The surface covered by the binder was formed by two helical stretches and the loops beside them. One helix offered a histidine, a glutamine and a leucine, while the other, rich in alanine, presented a largely nonpolar face. The target was a bacterial allophanate hydrolase C-terminal domain-containing protein, and the binder was a 116-residue nanobody.

Target sequence: MTYQEILLAVCGAHLSGMALNHQLTGLGAELRETTTTAADYQLYALNDLAPPRPGLQRVAEGTGHAIEVEIWALSPAAFGAFVAAIPVPMAIGMNRLIDGRWVKGFVAEPIALGQAEDISRSGGWRGYCAALTHSNGEMK

Starting nanobody: QVQLVESGGGLVQPRGSLRLSCAASGFISEIYYMSWYRQAPGKEREMVSTILISNGASNYSDSVKGRFTISRDNAKNTVYLHMNSLKPEDTAVYYCNAGARHRYPWGQGTQVTVSS

In silico complex, binder last:
């Protein structure tokens, strides 16, 4: 193939249909697949951010939840530009997928998680937001 | 900080052309990409085009491909949106946006109206 690509797992505001997805599509990113992480994660709601978004934390193997992610492909230059703009407390680390692959993906700095609501049981940000919309119609 | 100021909007006839400018100021070394968005009355803001600062690589929404061109003038720290073959559905407020270190600043917007 003539182009290199870097795969990026997203689990929150960058999911297709969510508030920040345009930051990926605007850089020419292409959706490759929808899958989950291994059952090694906890997901937290960071409701003090605008827009609200989750923080993903890896925990001991088999002691967490599988969290919905989308895998997006970016050129190296687009990936660099995307990552360079990421604000605290978000970071790019490695996400282990249910099939065993390791892919670059969002994680949250631990300092952001101490006061955050654990929303791991939702299985992902999309499910969490949908549940809030059905209950109250208040989720933005 | 990065500040973005749009200009160049106005009233234009169908099939006409217009050039929008987005001048960046402040800590411009923090800018990694710049984008144009637009929002028509009663509609969601949508991406129009993005340009990478590092190499000039550009991307376009399907609705504007072949008609709009984004470009950058490094000496002036300005990004342009060259709009050709304008249609009434291109009527919107056009916003400049940047991916900058830890931030995504927006400009104030400039109105483009395409009418007979």
């Amino acid at each position: 193939m003539t182009y290199q690509e870097i795969l990026l797992a997203v689990c929150g505001a960058h999911l297709s249909g969510m508030a920040l997805n345009h930051q990926l599509t605007g850089l020419g990113a292409e959706l490759r697949e929808t899958t989950t992480t291994a059952a090694d994660y906890q997901l937290y709601a960071l409701n003090d951010l605008a827009p609200p978004r989750p923080g993903l934390q890896r925990v001991a193997e088999g002691t967490g939840h599988a969290i919905e992610v989308e895998i997006w492909a970016l050129s190296p230059a687009a990936f660099g530009a995307f990552v360079a703009a990421i604000p605290v407390p978000m970071a790019i680390g490695m996400n282990r997928l249910i099939d065993g692959r390791w892919v670059k993906g969002f994680v949250a700095e631990p300092i952001a998680l101490g006061q955050a609501e654990d929303i791991s049981r939702s299985g992902g940000w999309r499910g969490y937001c949908a549940a809030l919309t059905h209950s109250n119609g208040e989720m933005k | 900080q990065v500040q973005l100021v749009e200009s160049g909007g106005g009233l234009v006839q169908p099939r006409g052309s217009l050039r929008l400018s987005c001048a960046a100021s402040g800590f411009i070394s923090e800018i990694y990409y710049m984008s144009w968005y637009r929002q028509a009355p009663g509609k969601e803001r949508e991406m129009v085009s993005t340009i990478l600062i590092s190499n000039g690589a550009s991307n376009y929404s399907d609705s504007v491909k072949g008609r709009f061109t984004i470009s950058r003038d490094n000496a002036k720290n300005t990004v342009y949106l060259h709009m050709n073959s304008l249609k009434p559905e291109d009527t919107a407020v056009y916003y400049c946006n940047a991916g900058a270190r830890h931030r995504y600043p927006w400009g104030q917007g400039t109105q483009v109206t395409v009418s007979s």

None of these nanobodies was made or assayed; their structures and binding effects are all predictions. Numbering runs sequentially along each chain rather than by an antibody scheme, and residues belong to the binder unless marked as the target's. Each step edited the best design so far, called the parent.

Step 1 combined Y33→F, L52→V, N59→L and G99→D. Y33, in CDR1, had rested on target L27 and A81. In CDR2, L52 had touched target A77, while N59 had met target G28 and hydrogen-bonded to the backbone of target T25. G99, in CDR3, had grazed target A85. The variant was predicted to bind far worse. It could not be placed reliably on the target, so no contacts explained the loss, and no single edit could be blamed.

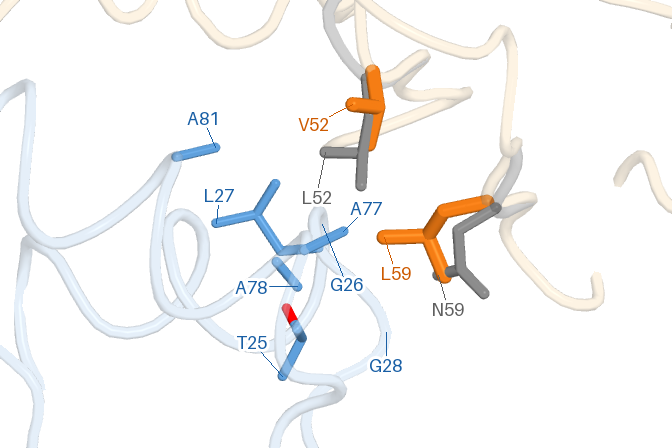
N59→L and L52→V, overlaid on the parent's pose near target T25, G28 and A77, with old side chains gray, new ones orange and target residues blue. The close-ups each come from a single predicted structure, whose polar contacts are dashed; the text goes by what most predictions agree on, which may be fewer bonds.

Step 2 made L52→I, where leucine had leaned only on target A77. Against the parent, the variant was predicted to be the stronger binder, and the edit was kept. Isoleucine reached target L27 and A78 as well as A77. The two side chains are isomers, so the gain probably came from shape, with branching nearer the backbone fitting this nonpolar spot better.

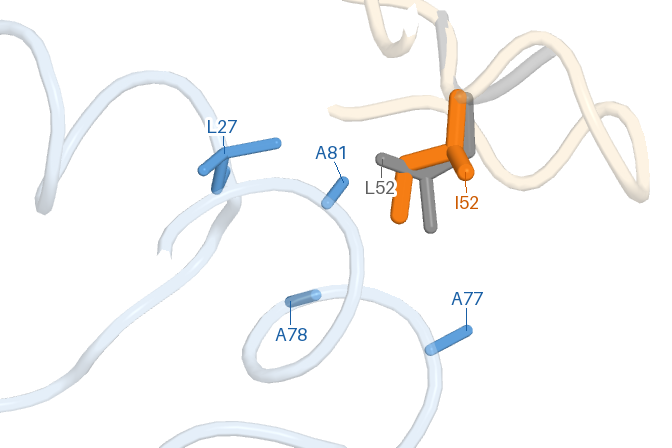
L52→I beside target L27, A77, A78 and A81.

Step 3 made Y33→W, replacing the ring that lay on target L27 and A81. The edit was classed as raising predicted affinity and was carried forward. Tryptophan kept those contacts and added target Q23, F82 and A85, although Y104 lost a hydrogen bond to the backbone of target A85. The larger indole ring seemed to bridge the two helices more completely.

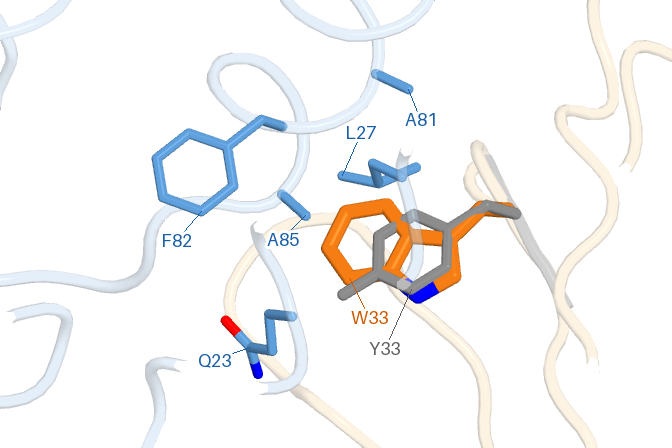
Y33→W among target Q23, L27, A81, F82 and A85.

Step 4 made S29→F at a CDR1 position with no lasting target contact. The predicted effect on binding was a loss, and serine stayed. Phenylalanine found no partner either, while H102 lost its backbone hydrogen bond with target A85 and Y104 left target Q23. The added bulk may have disturbed CDR3 indirectly.

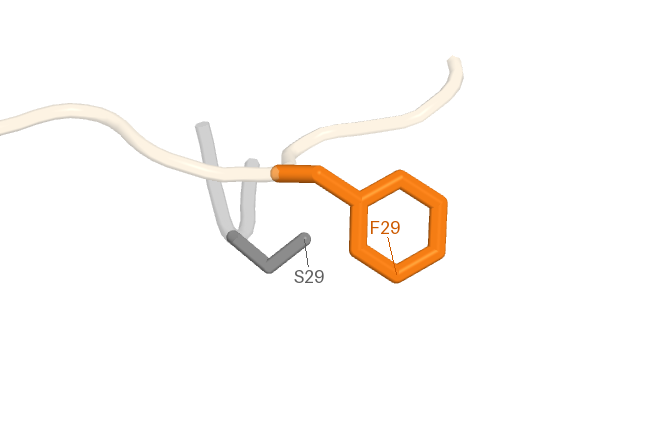
S29→F, with the parent overlaid on the variant's pose and no target residue near enough to draw.

Step 5 made H102→Y in CDR3, where the histidine's backbone had hydrogen-bonded to that of target A85. Under this edit the modelled interface became neither stronger nor weaker, so the parent stood. Tyrosine lacked the bond and only brushed target A85, P87 and V88, which suggested that the bond was dispensable.

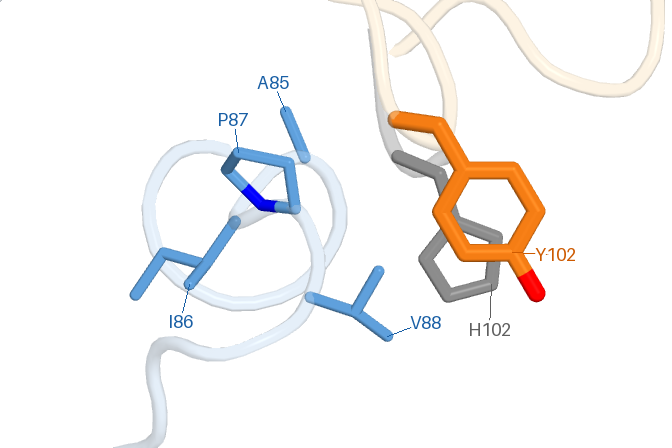
H102→Y alongside target A85, I86, P87 and V88.

Step 6 made Y32→M in CDR1, where tyrosine had covered target A81, A84 and A85. The variant was predicted to bind about equally well and was not adopted. Methionine retained target A81 and A84, so a long nonpolar chain could apparently stand in for the ring over these alanines.

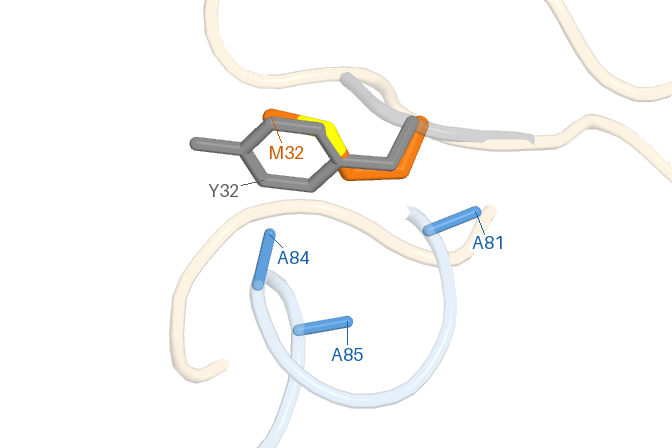
Y32→M facing target A81, A84 and A85.

Step 7 made A100→G at a CDR3 residue that just reached target A85. Compared with the parent, this was expected to be the weaker binder, and it was dropped. Glycine still grazed target A85, but the H102 backbone bond to that residue and the Y104 contact with target Q23 disappeared. Glycine frees the backbone and may have loosened the loop.

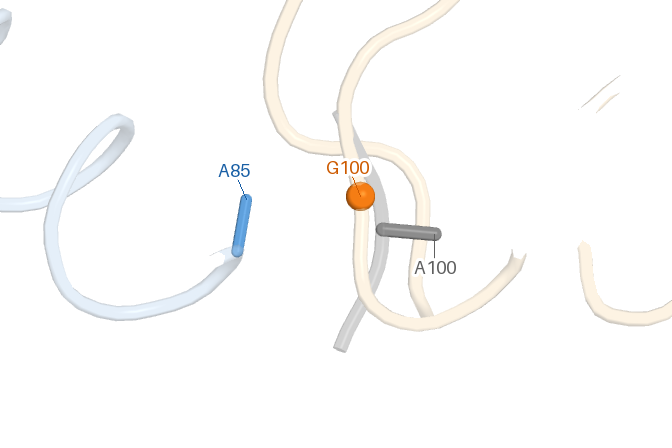
A100→G next to target A85.

Step 8 made A100→M, replacing the same alanine at the edge of target A85. The edit was classed as neutral for predicted affinity, and alanine stayed. Methionine touched the target just as lightly. Y104 regained its hydrogen bond to the backbone of target A85 while W33 lost target F82, changes that may have offset each other.

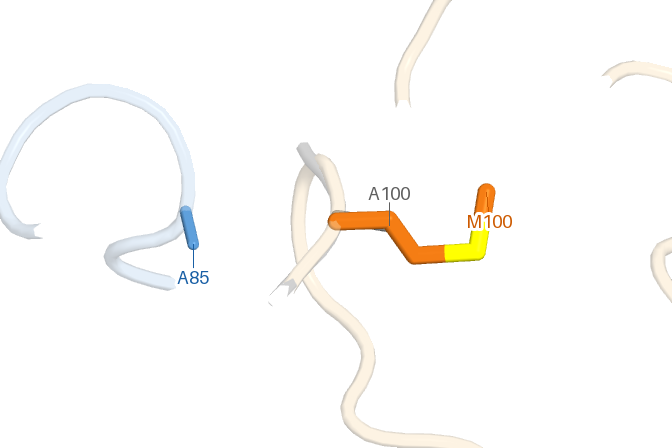
A100→M next to target A85.

Step 9 combined E30→S, A57→E, H102→Y and Y104→E. Neither E30 nor A57 had held a contact, H102 had made its backbone bond with target A85, and Y104 had lain against target Q23 and P87. The predicted result was a gain in binding, and all four edits entered the parent.

S30 remained off the target, but E57 hydrogen-bonded to target S75, Y102 rested on target P87, and E104 lay against target H22 and Q23, hydrogen-bonding to the histidine. Framework residue Y37 moved its bond from the side chain of target H22 to its backbone, and N59 gained one to the backbone of target L27. Carboxylates accept hydrogen bonds well from serine and histidine, making the glutamates plausible contributors, though neither was tested alone.

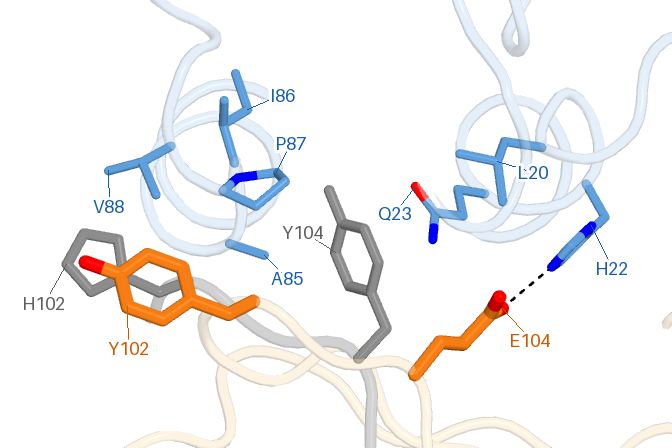
Y104→E and H102→Y with target H22, Q23, A85 and P87.

Step 10 made S58→T at a CDR2 position without a stable target contact. With this edit the computed interface was about as strong as before, and the parent was retained. Threonine also made no contact. N59 exchanged its bond to the backbone of target L27 for bonds to the backbones of target T25 and G26, apparently an even trade.

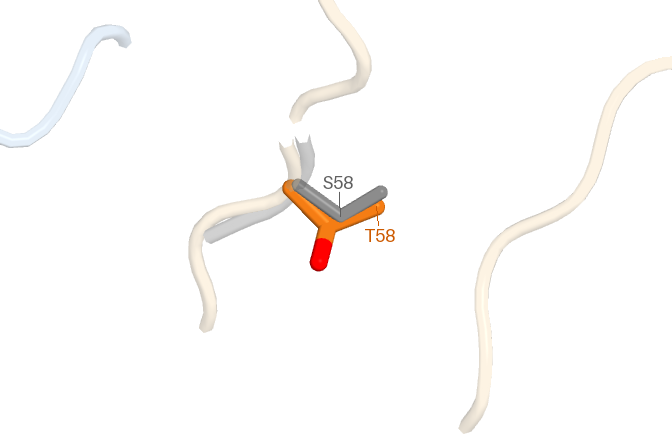
S58→T, with no target residue close enough to appear.

Step 11 combined Y32→H, W33→Y, E57→A and E104→Y. Y32 had covered the target's alanines, W33 had spanned both helices, and E57 and E104 had bonded to target S75 and H22, respectively. The variant was predicted to bind far worse and was discarded. H32 lost target A85, Y33 kept only target L27 and A81, and A57 held nothing. Y104 met target Q23 and A85 without bonding to target H22, and Y37 and N59 returned to their starting bonds. Undoing the tryptophan probably contributed, given step 3, but the individual shares were unknown.

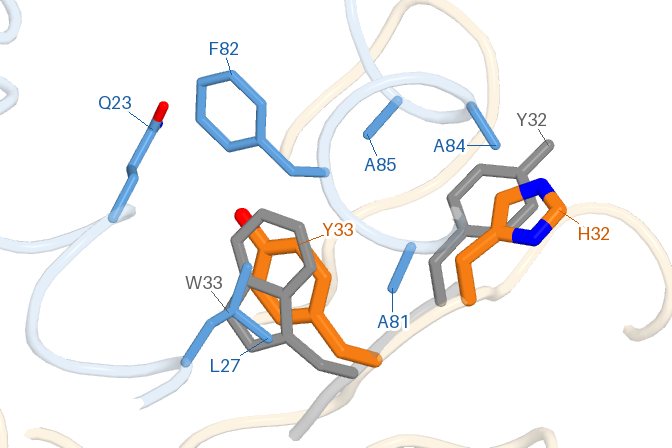
W33→Y and Y32→H with target Q23, L27, A81, F82, A84 and A85.

Step 12 made Y32→S, replacing the ring over target A81, A84 and A85. The prediction for binding was a loss, so tyrosine stayed. Serine touched only target A81 and hydrogen-bonded to its backbone. Elsewhere, E104 no longer lay against target H22, whose side chain gained a bond from Y37. Since methionine had been tolerated here, nonpolar coverage seemed to matter more than an added hydrogen bond.

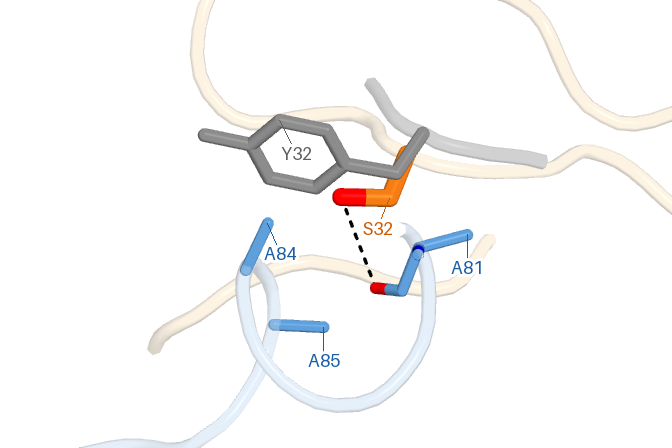
Y32→S facing target A81, A84 and A85.

Step 13 made I52→F, where isoleucine had nestled against target L27, A77 and A78. The edit was classed as sharply reducing predicted affinity and was rejected. Phenylalanine touched the same residues, but E57 lost its bond to target S75 and E104 its close fit against target H22. The ring may have been too bulky, shifting the binder enough to disturb other contacts. Touching the same neighbours did not mean fitting equally well.

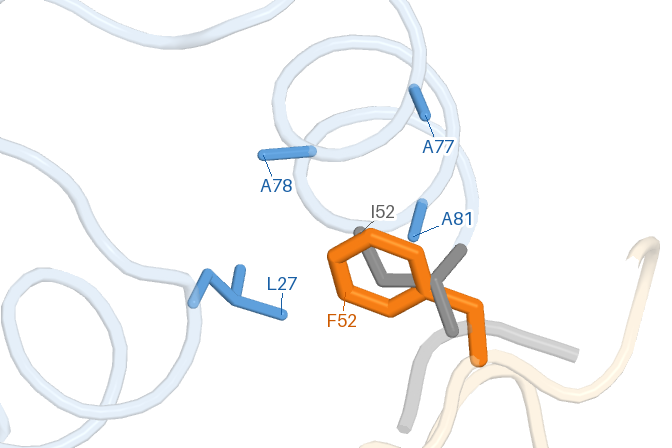
I52→F beside target L27, A77, A78 and A81.

Step 14 combined Y32→F, I52→L, E57→V and N59→Y. Y32 had covered the target's alanines, I52 had met target L27, A77 and A78, E57 had bonded to target S75, and N59 to the backbone of target L27. The computed verdict on binding was a loss, and none of the edits was kept. F32 preserved the tyrosine's contacts, but L52 reached only target A77 and V57 had no steady partner. Y59 lay on target L27 and G28 and took over the bond to target S75. Leucine was a likely liability in light of step 2, although the other edits could also have mattered.

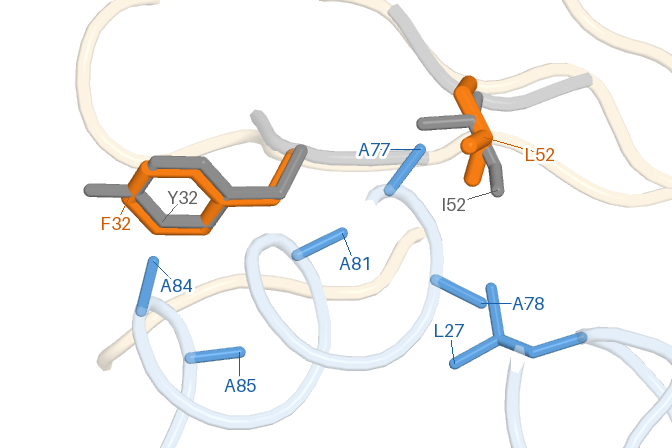
Y32→F and I52→L with target L27, A77, A78, A81, A84 and A85.

Step 15 made R101→K in CDR3, where arginine had skimmed target A84 and A85. Under this edit the predicted interface grew neither stronger nor weaker, and arginine stayed. Lysine kept both the positive charge and the glancing contacts, which probably explained the small difference it made.

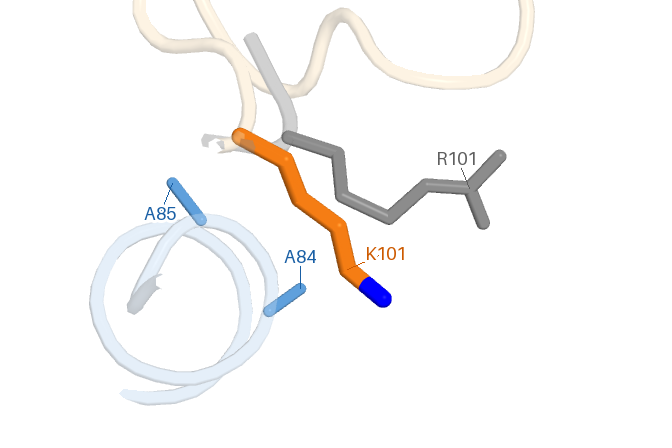
R101→K near target A84 and A85.

Step 16 combined S29→F, N55→S, A100→G and E104→D. S29 had been off the target, N55 had brushed target A77, A100 had brushed target A85, and E104 had engaged target H22 and Q23. The variant was expected to bind worse and was set aside. Contacts at the first three positions were unchanged. The shorter aspartate still bonded to target H22 but no longer lay against it or target Q23, while M47 left target G26 and N59 lost its bond to target L27. S29→F and A100→G had each been unfavorable alone, so the loss could not be pinned on aspartate.

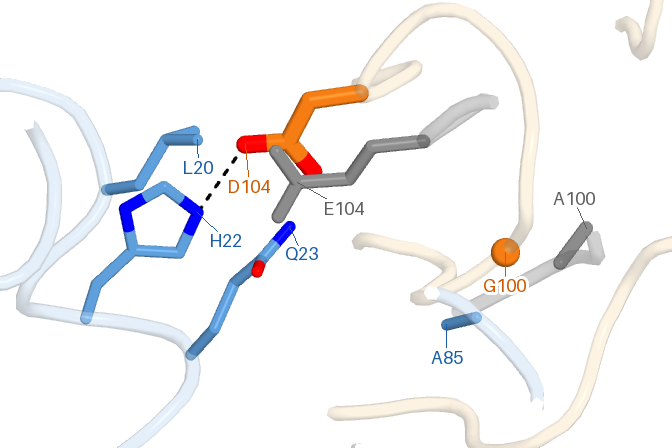
E104→D and A100→G with target L20, H22, Q23 and A85.

Step 17 made W33→H, replacing the indole that touched target Q23, L27, A81, F82 and A85. Relative to the parent, the variant was predicted to be a far weaker binder, and tryptophan stayed. Histidine retained only target L27. Smaller and more polar, it presumably could not span the helices.

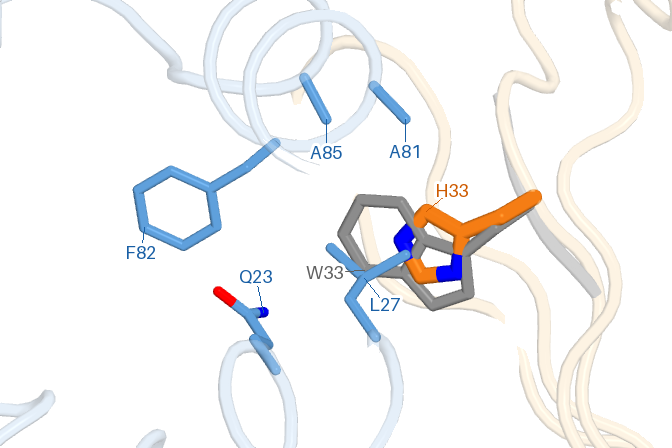
W33→H among target Q23, L27, A81, F82 and A85.

Step 18 made Y102→H, where tyrosine had rested on target P87. The edit was classed as neutral for computed affinity, leaving the parent in place. Histidine touched target P87 and V88 and restored the backbone bond with target A85, while W33 lost target F82. As in step 5, either ring seemed to serve.

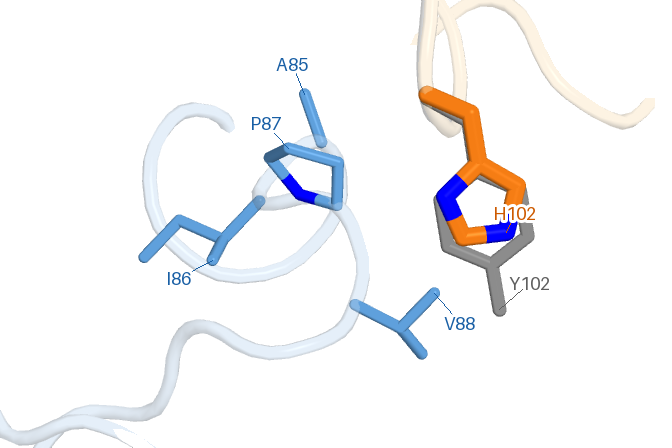
Y102→H alongside target A85, I86, P87 and V88.

The best design overall was the one from step 9, carrying E30→S, Y33→W, L52→I, A57→E, H102→Y and Y104→E. It was predicted to bind far better than the starting nanobody, with a confidently modelled interface.

Final nanobody: QVQLVESGGGLVQPRGSLRLSCAASGFISSIYWMSWYRQAPGKEREMVSTIIISNGESNYSDSVKGRFTISRDNAKNTVYLHMNSLKPEDTAVYYCNAGARYREPWGQGTQVTVSS

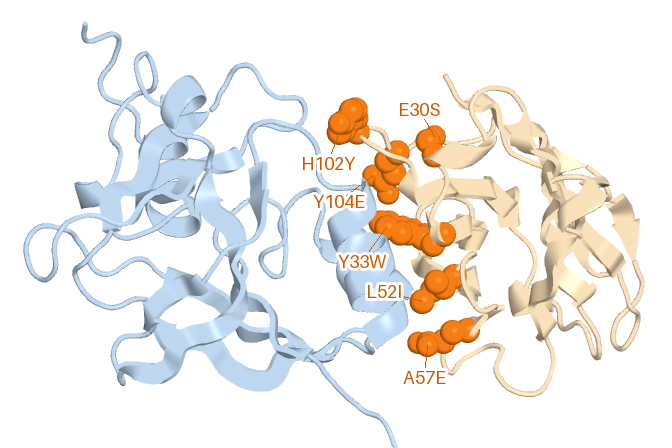
The final complex, with the target pale blue, the binder pale orange and side chains that differ from the start as orange spheres.

The predictions favored a closely fitted nonpolar core. Position 33 did best with tryptophan spanning both target helices, and position 52 with isoleucine against target L27, A77 and A78. Position 32 needed enough nonpolar surface to cover the target's alanines, which tyrosine or methionine supplied.

Around that core, the favored design placed E57 by target S75 and E104 by target H22, although their separate value remained unproven. Y37, T50 and N59 hydrogen-bonded to the target's backbone, and M47 covered target G26. Position 102 accepted histidine or tyrosine, and positions 58 and 101 tolerated conservative edits. The predictions argued against smaller rings at 33, leucine or phenylalanine at 52, and serine at 32. They also disfavored phenylalanine at 29 and glycine at 100, even though those positions had little or no contact with the target.